Mutating a nanobody against thioredoxin

The surface this nanobody covers on thioredoxin is a largely nonpolar patch, formed by a helix and neighbouring loops, with charged side chains along one edge. All structures and outcomes described here are computed, and none comes from a measurement.

Target sequence: MLIFIPMTVKFLDFWAPWCSPCKMMNPILEELKKEWGDKVEVVEINVDENPSEAQKYGVMSIPTYVIEKDGKEIGRKIGVTSKEELNKLALS

Starting nanobody: QLQLVESGGGLVQAGGSLRLSCTASGSAYLMGWFRQGPGKEREFVAVIFVESGRAYYVDSVKGRFTISRDNAKNTLYLQMNSLKSEDTAVYYCAAVRASDPTSDYWGKGTRVTVSS

This is the structural model for those sequences.
Amino acid sequence: MLIFIPMTVKFLDFWAPWCSPCKMMNPILEELKKEWGDKVEVVEINVDENPSEAQKYGVMSIPTYVIEKDGKEIGRKIGVTSKEELNKLALS
Amino acid sequence: QLQLVESGGGLVQAGGSLRLSCTASGSAYLMGWFRQGPGKEREFVAVIFVESGRAYYVDSVKGRFTISRDNAKNTLYLQMNSLKSEDTAVYYCAAVRASDPTSDYWGKGTRVTVSS
């Protein structure tokens, strides 16, 4: 009997209210959230309110998108990133 | 450095149309429009990815505004139709370069006034 434990995928979005490139990404991220549904957990991290989380991940600039599978970082994108690239990274 | 120069703002009656232009001094990865109405915060209007042409809009302008780009002229457009008094604002062109995708560049803005 084979038992498969599904991998959990987290998409970490490091942003801030003063970050205009982050705001430009909002409609793209809303589309991705709808398409991903339960496959990807989107976690939005305001770096002004969560400086220790930004430090933990070594986030030096925003926006930054970090993908974790089962708690392990599998990749990241720094800066404005296309829908296609984010989707590829999250579902890889 | 990337310089952005907006034009095309003016006074228009409600229901009318305007086309805004923004000429960039170099290449951009993402370009868009923001606006700031009287006594309001600057708000996102529309964005376009330069290479793919994929565009995204705030809900309040969907179906009325169209963002587009002439790649040969490095010029971004915002076609604004069915204008309403609530569209009155200073409209700002913004861009992000691929070489520095966390930094944004801004024009000085162009004023749009929609009269009843």

Residues are numbered sequentially along each chain, without an antibody scheme, and belong to the binder unless assigned to the target. At the start, L30, F34, F44 and Y56 cover the target's helix from K23 to E31. Y29 and F49 lie against target V80, which also shares a backbone hydrogen bond with the binder's P101. Each round mutates the template, the best design so far, and is judged against it.

1. After Y29L and F49W, how well does the nanobody bind? Far better, by prediction, and this becomes the template. W49 keeps the phenylalanine's contacts with target I28, V80, T81 and S82, and its larger ring also reaches target M25. L29 stays against target V80 but gives up a hydrogen bond to the backbone of target S82. Fuller nonpolar packing may explain the gain, though neither mutation is tested alone.

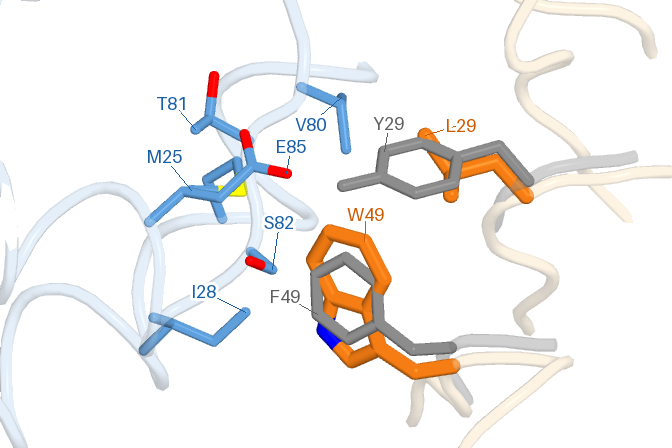
F49W and Y29L beside target M25, I28 and V80, with old side chains gray, new ones orange and target residues blue. Throughout, dashed lines are the polar contacts of just the one model drawn; the text follows the consensus of the predictions, so the two can differ.

2. Could you say whether Y56L and P101W are favourable for binding? They are predicted to be strongly unfavourable, so the template stays. Y56 lies on target P27 and I28 and hydrogen-bonds to target E31, while P101 holds the backbone link to target V80. The variant cannot be placed reliably, so its contacts are unknown, but it may disturb both anchors.

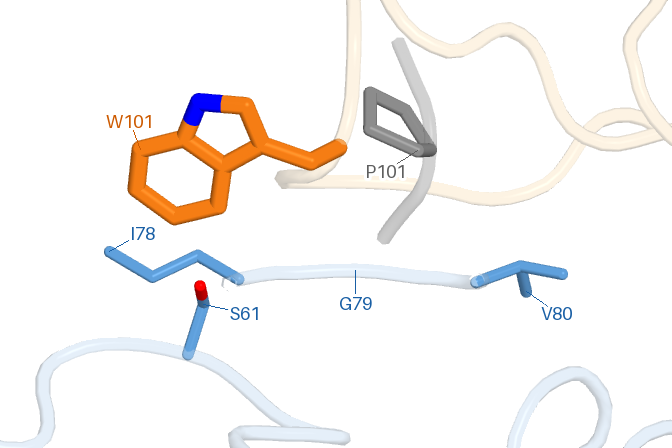
P101W near target S61, I78, G79 and V80.

3. Are V96L and D104K likely to strengthen binding? No, they are expected to weaken it greatly, and both are dropped. In the template, V96 and D104 rest on target P21, with V96 also meeting target V80. No dependable complex emerges for the variant. Crowding and the reversed charge are both possible causes.

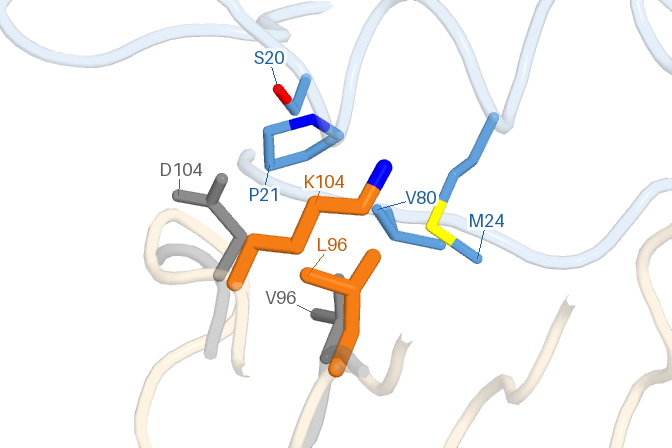
V96L and D104K near target S20, P21, M24 and V80.

4. Do W49Q and P101L help, hurt or make no difference? They hurt badly in the prediction and are discarded. Of the tryptophan's broad packing, Q49 keeps only target I28, adding a hydrogen bond to the backbone of target K83. L101 preserves the backbone bond to target V80, but neighbouring T102 loses target I78. The cost could lie in the lost ring or in a loop no longer stiffened by proline.

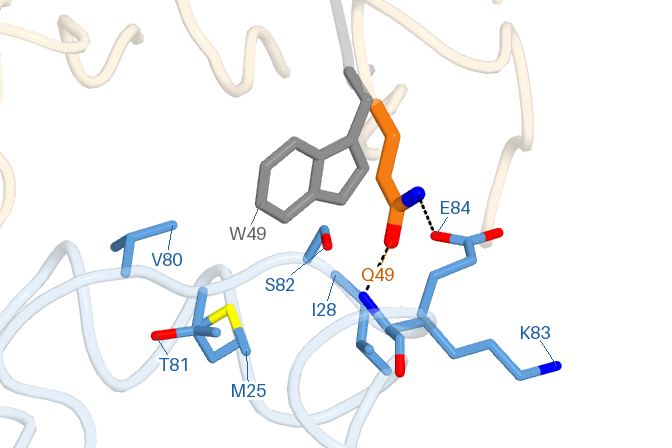
W49Q among target M25, I28, V80 and K83.

5. Should I expect T102G and S103Y to boost binding? No, expect a decline, which leaves the template unchanged. T102 sits against target S61, I62 and I78, whereas glycine only grazes target I62 and G79. S103 brushes target P21, and tyrosine finds no lasting partner. The pair seems to remove packing and return nothing.

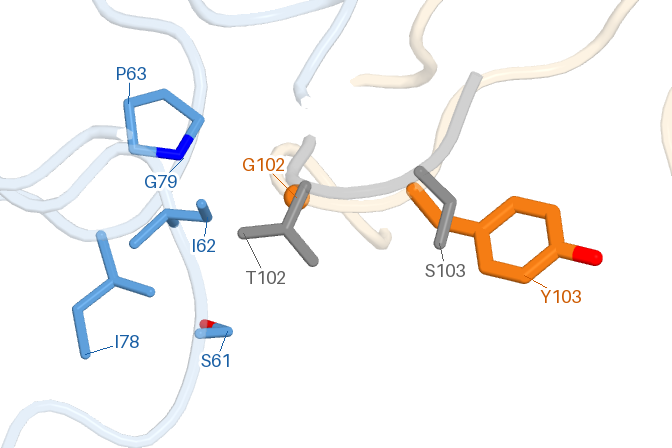
T102G and S103Y with target S61, I62 and I78.

6. How well does the nanobody bind after L29D and S103R? Much less well, according to the model, so neither is kept. Aspartate loses the leucine's contact with target V80, R103 makes no stable contact, and T102 slips off target I78. A charge beside the target's nonpolar valine is plausibly costly, although the arginine may share the blame.

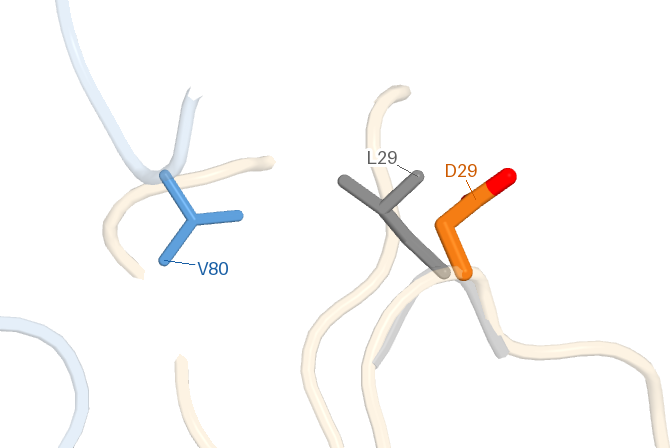
L29D beside target V80.

7. Would you call W49F and R54S a favourable change? No, the prediction is unfavourable, and the template stands. The smaller ring no longer reaches target M25. Serine removes the arginine's like-charge approach to target K83, but also its salt bridge with target E84. Y56 loses its hydrogen bond to target E31 too, so several losses could contribute.

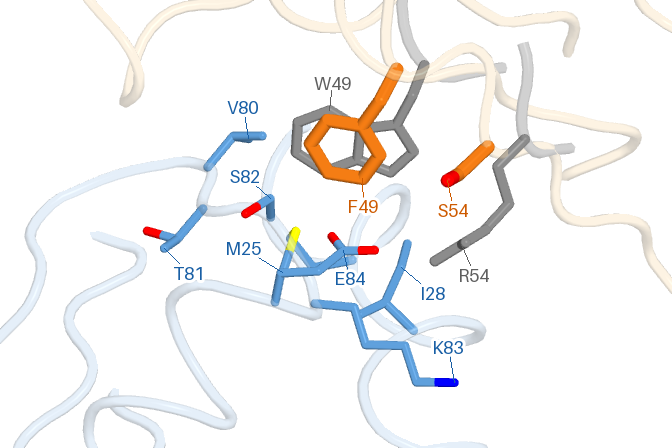
W49F and R54S with target M25, I28, K83 and E84.

8. Are E51D and R97A likely to tighten binding? Yes, a gain is predicted, and both enter the template. Neither position holds a steady contact with the target before or after. Elsewhere, D104 settles against target S20 as F34 leaves it. These contacts do not explain the improvement.

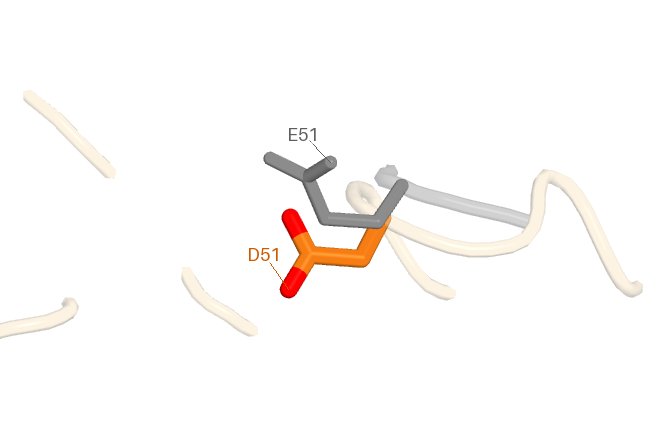
E51D, with no target residue close enough to draw.

9. How do W49Q and D104A rate: helpful, harmful or neutral? Helpful, as modelled, and the pair is carried forward. Q49 trades most of the tryptophan's packing for hydrogen bonds to target E84 and the backbone of target K83, while L30 picks up target M25. A104 touches target S20 and P21 as aspartate does, perhaps at a lower cost in shedding water. Since W49Q also appears in round 4, its partner mutation seems to matter, which casts suspicion on P101L.

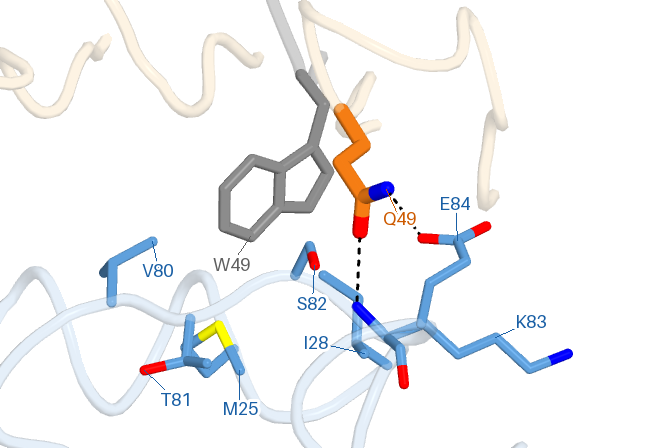
W49Q beside target S82, K83 and E84.

10. Should I expect a boost from Q49Y and T102P? No, expect a steep decline, and the template is retained. The variant has no trustworthy placement. Tyrosine may be unable to reproduce the glutamine's hydrogen bonds to target K83 and E84, and proline may bend the loop where T102 meets target S61 and I62.

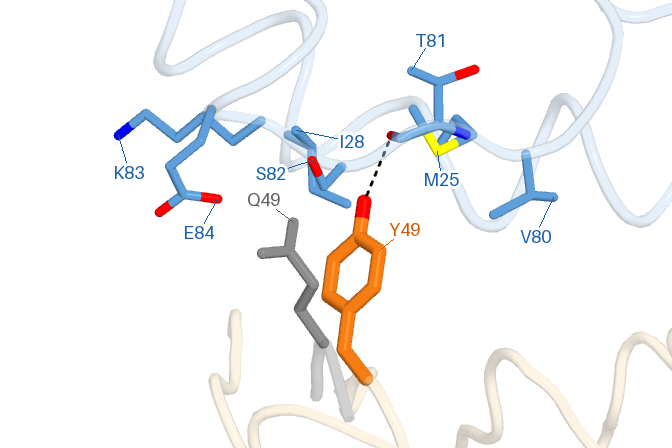
Q49Y near target I28, S82, K83 and E84.

11. With L29M and Y56H, how does binding fare? It is predicted to be weaker, so both are set aside. M29 adds target T81 to its contact with target V80. H56 keeps the hydrogen bond to target E31 but no longer packs against that residue, and Q49 loses its hold on target S82 and E84. Those losses appear to outweigh the gains, which include a salt bridge from R54 to target E31.

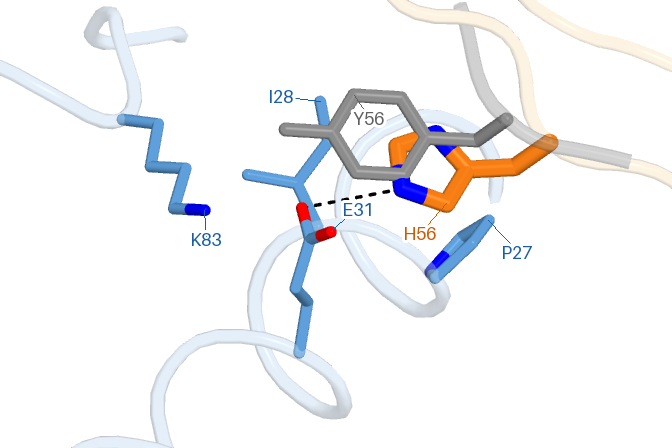
Y56H beside target P27, I28, E31 and K83.

12. Could you tell me whether Y56W and S103K favour binding? Yes, they do in the model, and this is the new template. W56 retains the tyrosine's packing on target P27, I28 and E31, along with its hydrogen bond, and extends to target K83. K103, like serine, only skims target P21. P101 gains packing on target V80 as L29 eases away. The larger ring is the likelier contributor, though it is not tested alone.

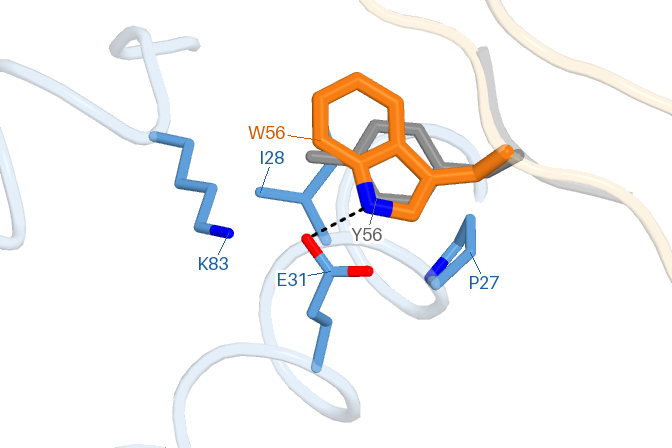
Y56W beside target P27, I28, E31 and K83.

13. Is binding likely to strengthen with G32Q and T102A? No, it is predicted to weaken sharply, and neither is adopted. G32 lies just within reach of target M24, and T102 rests on target S61. With no reliable structure for the variant, one can only infer that glutamine lacks room or that alanine supports the loop poorly.

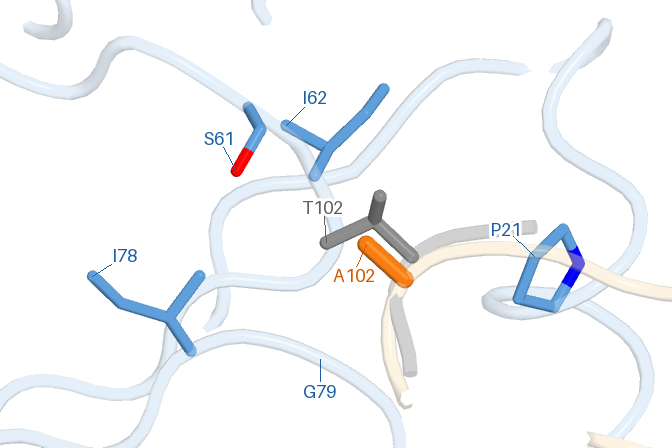
T102A near target S61, I62 and I78.

14. Do Q49F and W56Y help, hurt or leave things level? They hurt predicted binding, so Q49 and W56 remain. F49 packs against target I28, V80, T81 and S82 but cannot make the glutamine's hydrogen bonds. Y56 falls short of target K83, and L30 loses target M25 and I28. The extra nonpolar contact at 49 apparently fails to cover these losses.

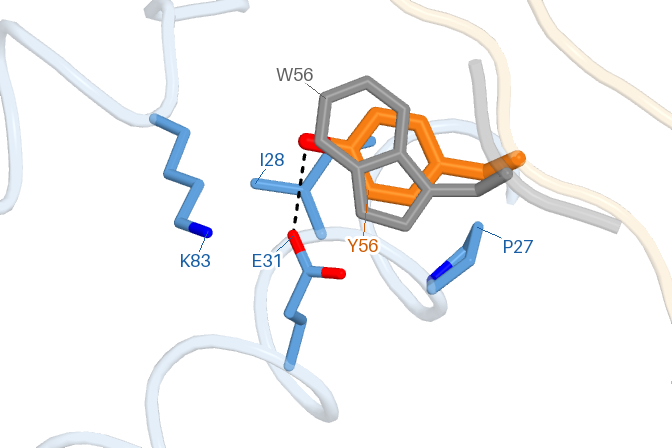
W56Y beside target P27, I28, E31 and K83.

15. Can I expect V47F and S52P to improve binding? No, expect a large drop, with the template unchanged. Both positions go from glancing contact to packing, F47 on target M24 and P27, and P52 on target E84, while L30 loses target M25. The contacts hardly explain so large a fall, though crowding or backbone strain might.

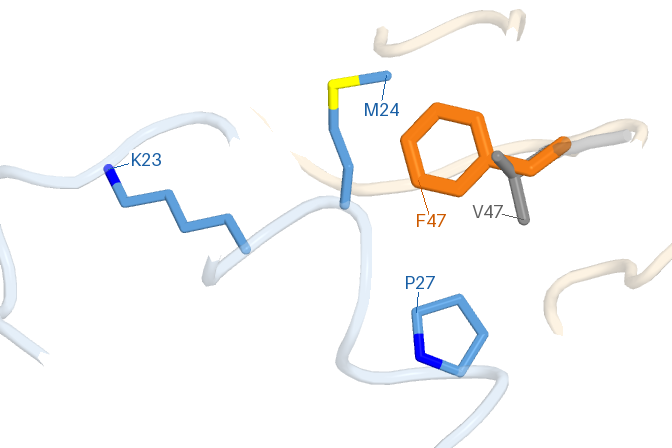
V47F beside target K23, M24 and P27.

16. After L30Y and A104V, how well does it bind? Less well, by prediction, and both are left behind. Y30 gains target T81 and S82, with a hydrogen bond to the former's backbone, but abandons target M24 and I28. V104 keeps the alanine's partners, yet V96 loses target P21 and W106 loses its hydrogen bond to target S20. Larger side chains may upset the fit at either site.

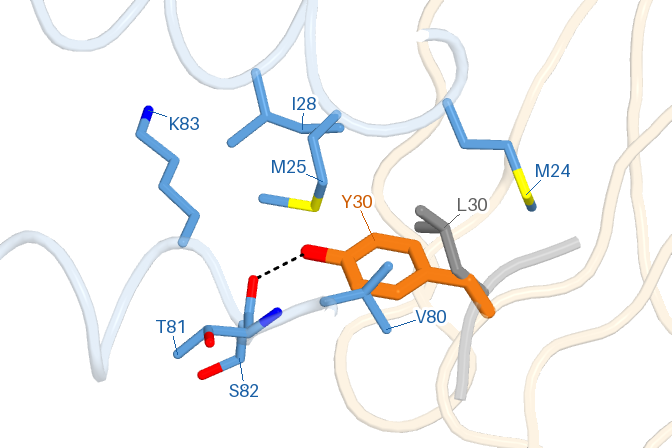
L30Y among target M24, M25, I28, V80 and T81.

17. Are G32D and P101V favourable mutations? No, they are computed to be highly unfavourable, and the template holds. The model settles on no convincing complex. Aspartate could bury a charge beside target M24, and valine could loosen the loop where P101 meets target G79 and V80.

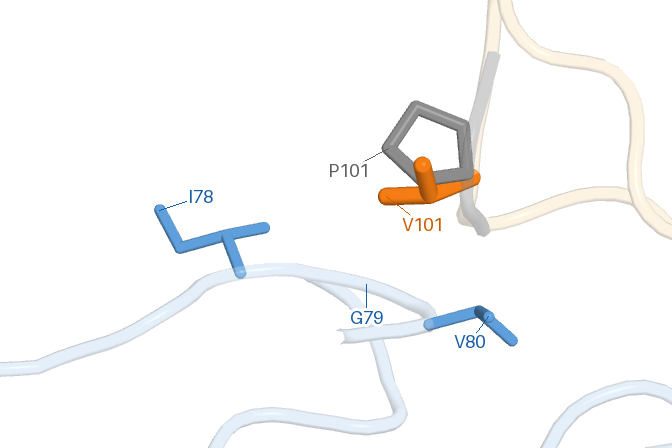
P101V laid onto the earlier design's pose, near target I78, G79 and V80.

18. Are L29R and R54S likely to strengthen binding? No, they are predicted to be about neutral, so the template is kept. R29 packs against target V80, which leucine now only brushes. S54 gives up the salt bridge to target E84 along with the like-charge approach to target K83, and L30 loses target I28. Gains and losses may simply cancel.

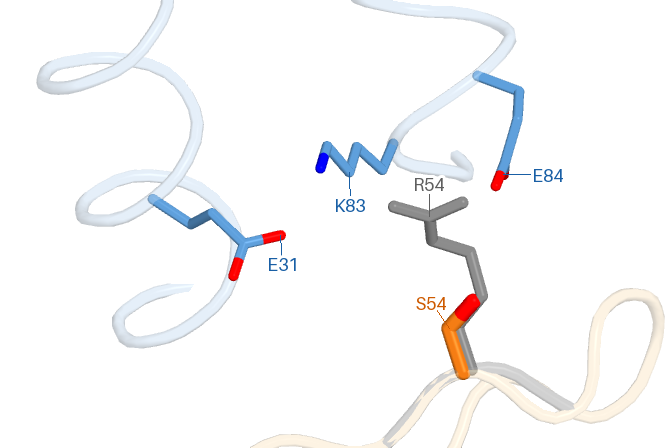
R54S near target E31, K83 and E84.

The best design overall is the template from round 12, carrying Y29L, F49Q, E51D, Y56W, R97A, S103K and D104A. It is predicted to bind far better than the starting nanobody, with a confidently modelled interface.

Final sequence: QLQLVESGGGLVQAGGSLRLSCTASGSALLMGWFRQGPGKEREFVAVIQVDSGRAWYVDSVKGRFTISRDNAKNTLYLQMNSLKSEDTAVYYCAAVAASDPTKAYWGKGTRVTVSS

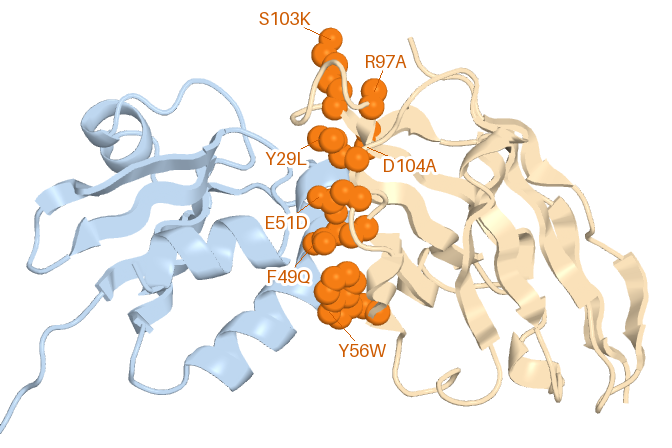
The whole final complex, with the target pale blue, the binder pale orange and side chains that differ from the start as orange spheres.

The predictions favour nonpolar cover for the target's helix and hydrogen bonds at the edges. L30 spans target M24, M25, I28 and V80, with F34 and F44 also lying along the helix. Position 56 does best with a large aromatic that can both pack on the helix and hydrogen-bond to target E31. Position 49 accepts tryptophan for broad packing or, alongside A104, glutamine for bonds to target K83 and E84. In the long binding loop, the favoured set is P101 against the backbone of target V80, T102 on target S61, and V96, a small A104 and W106 around target S20 and P21.

The predictions argue against replacing G32, P101 or T102, shrinking the ring at 56, adding bulk at 30, 47, 96 or 104, and placing aspartate at 29. Each warning rests on paired mutations, so the share of any single change remains an inference.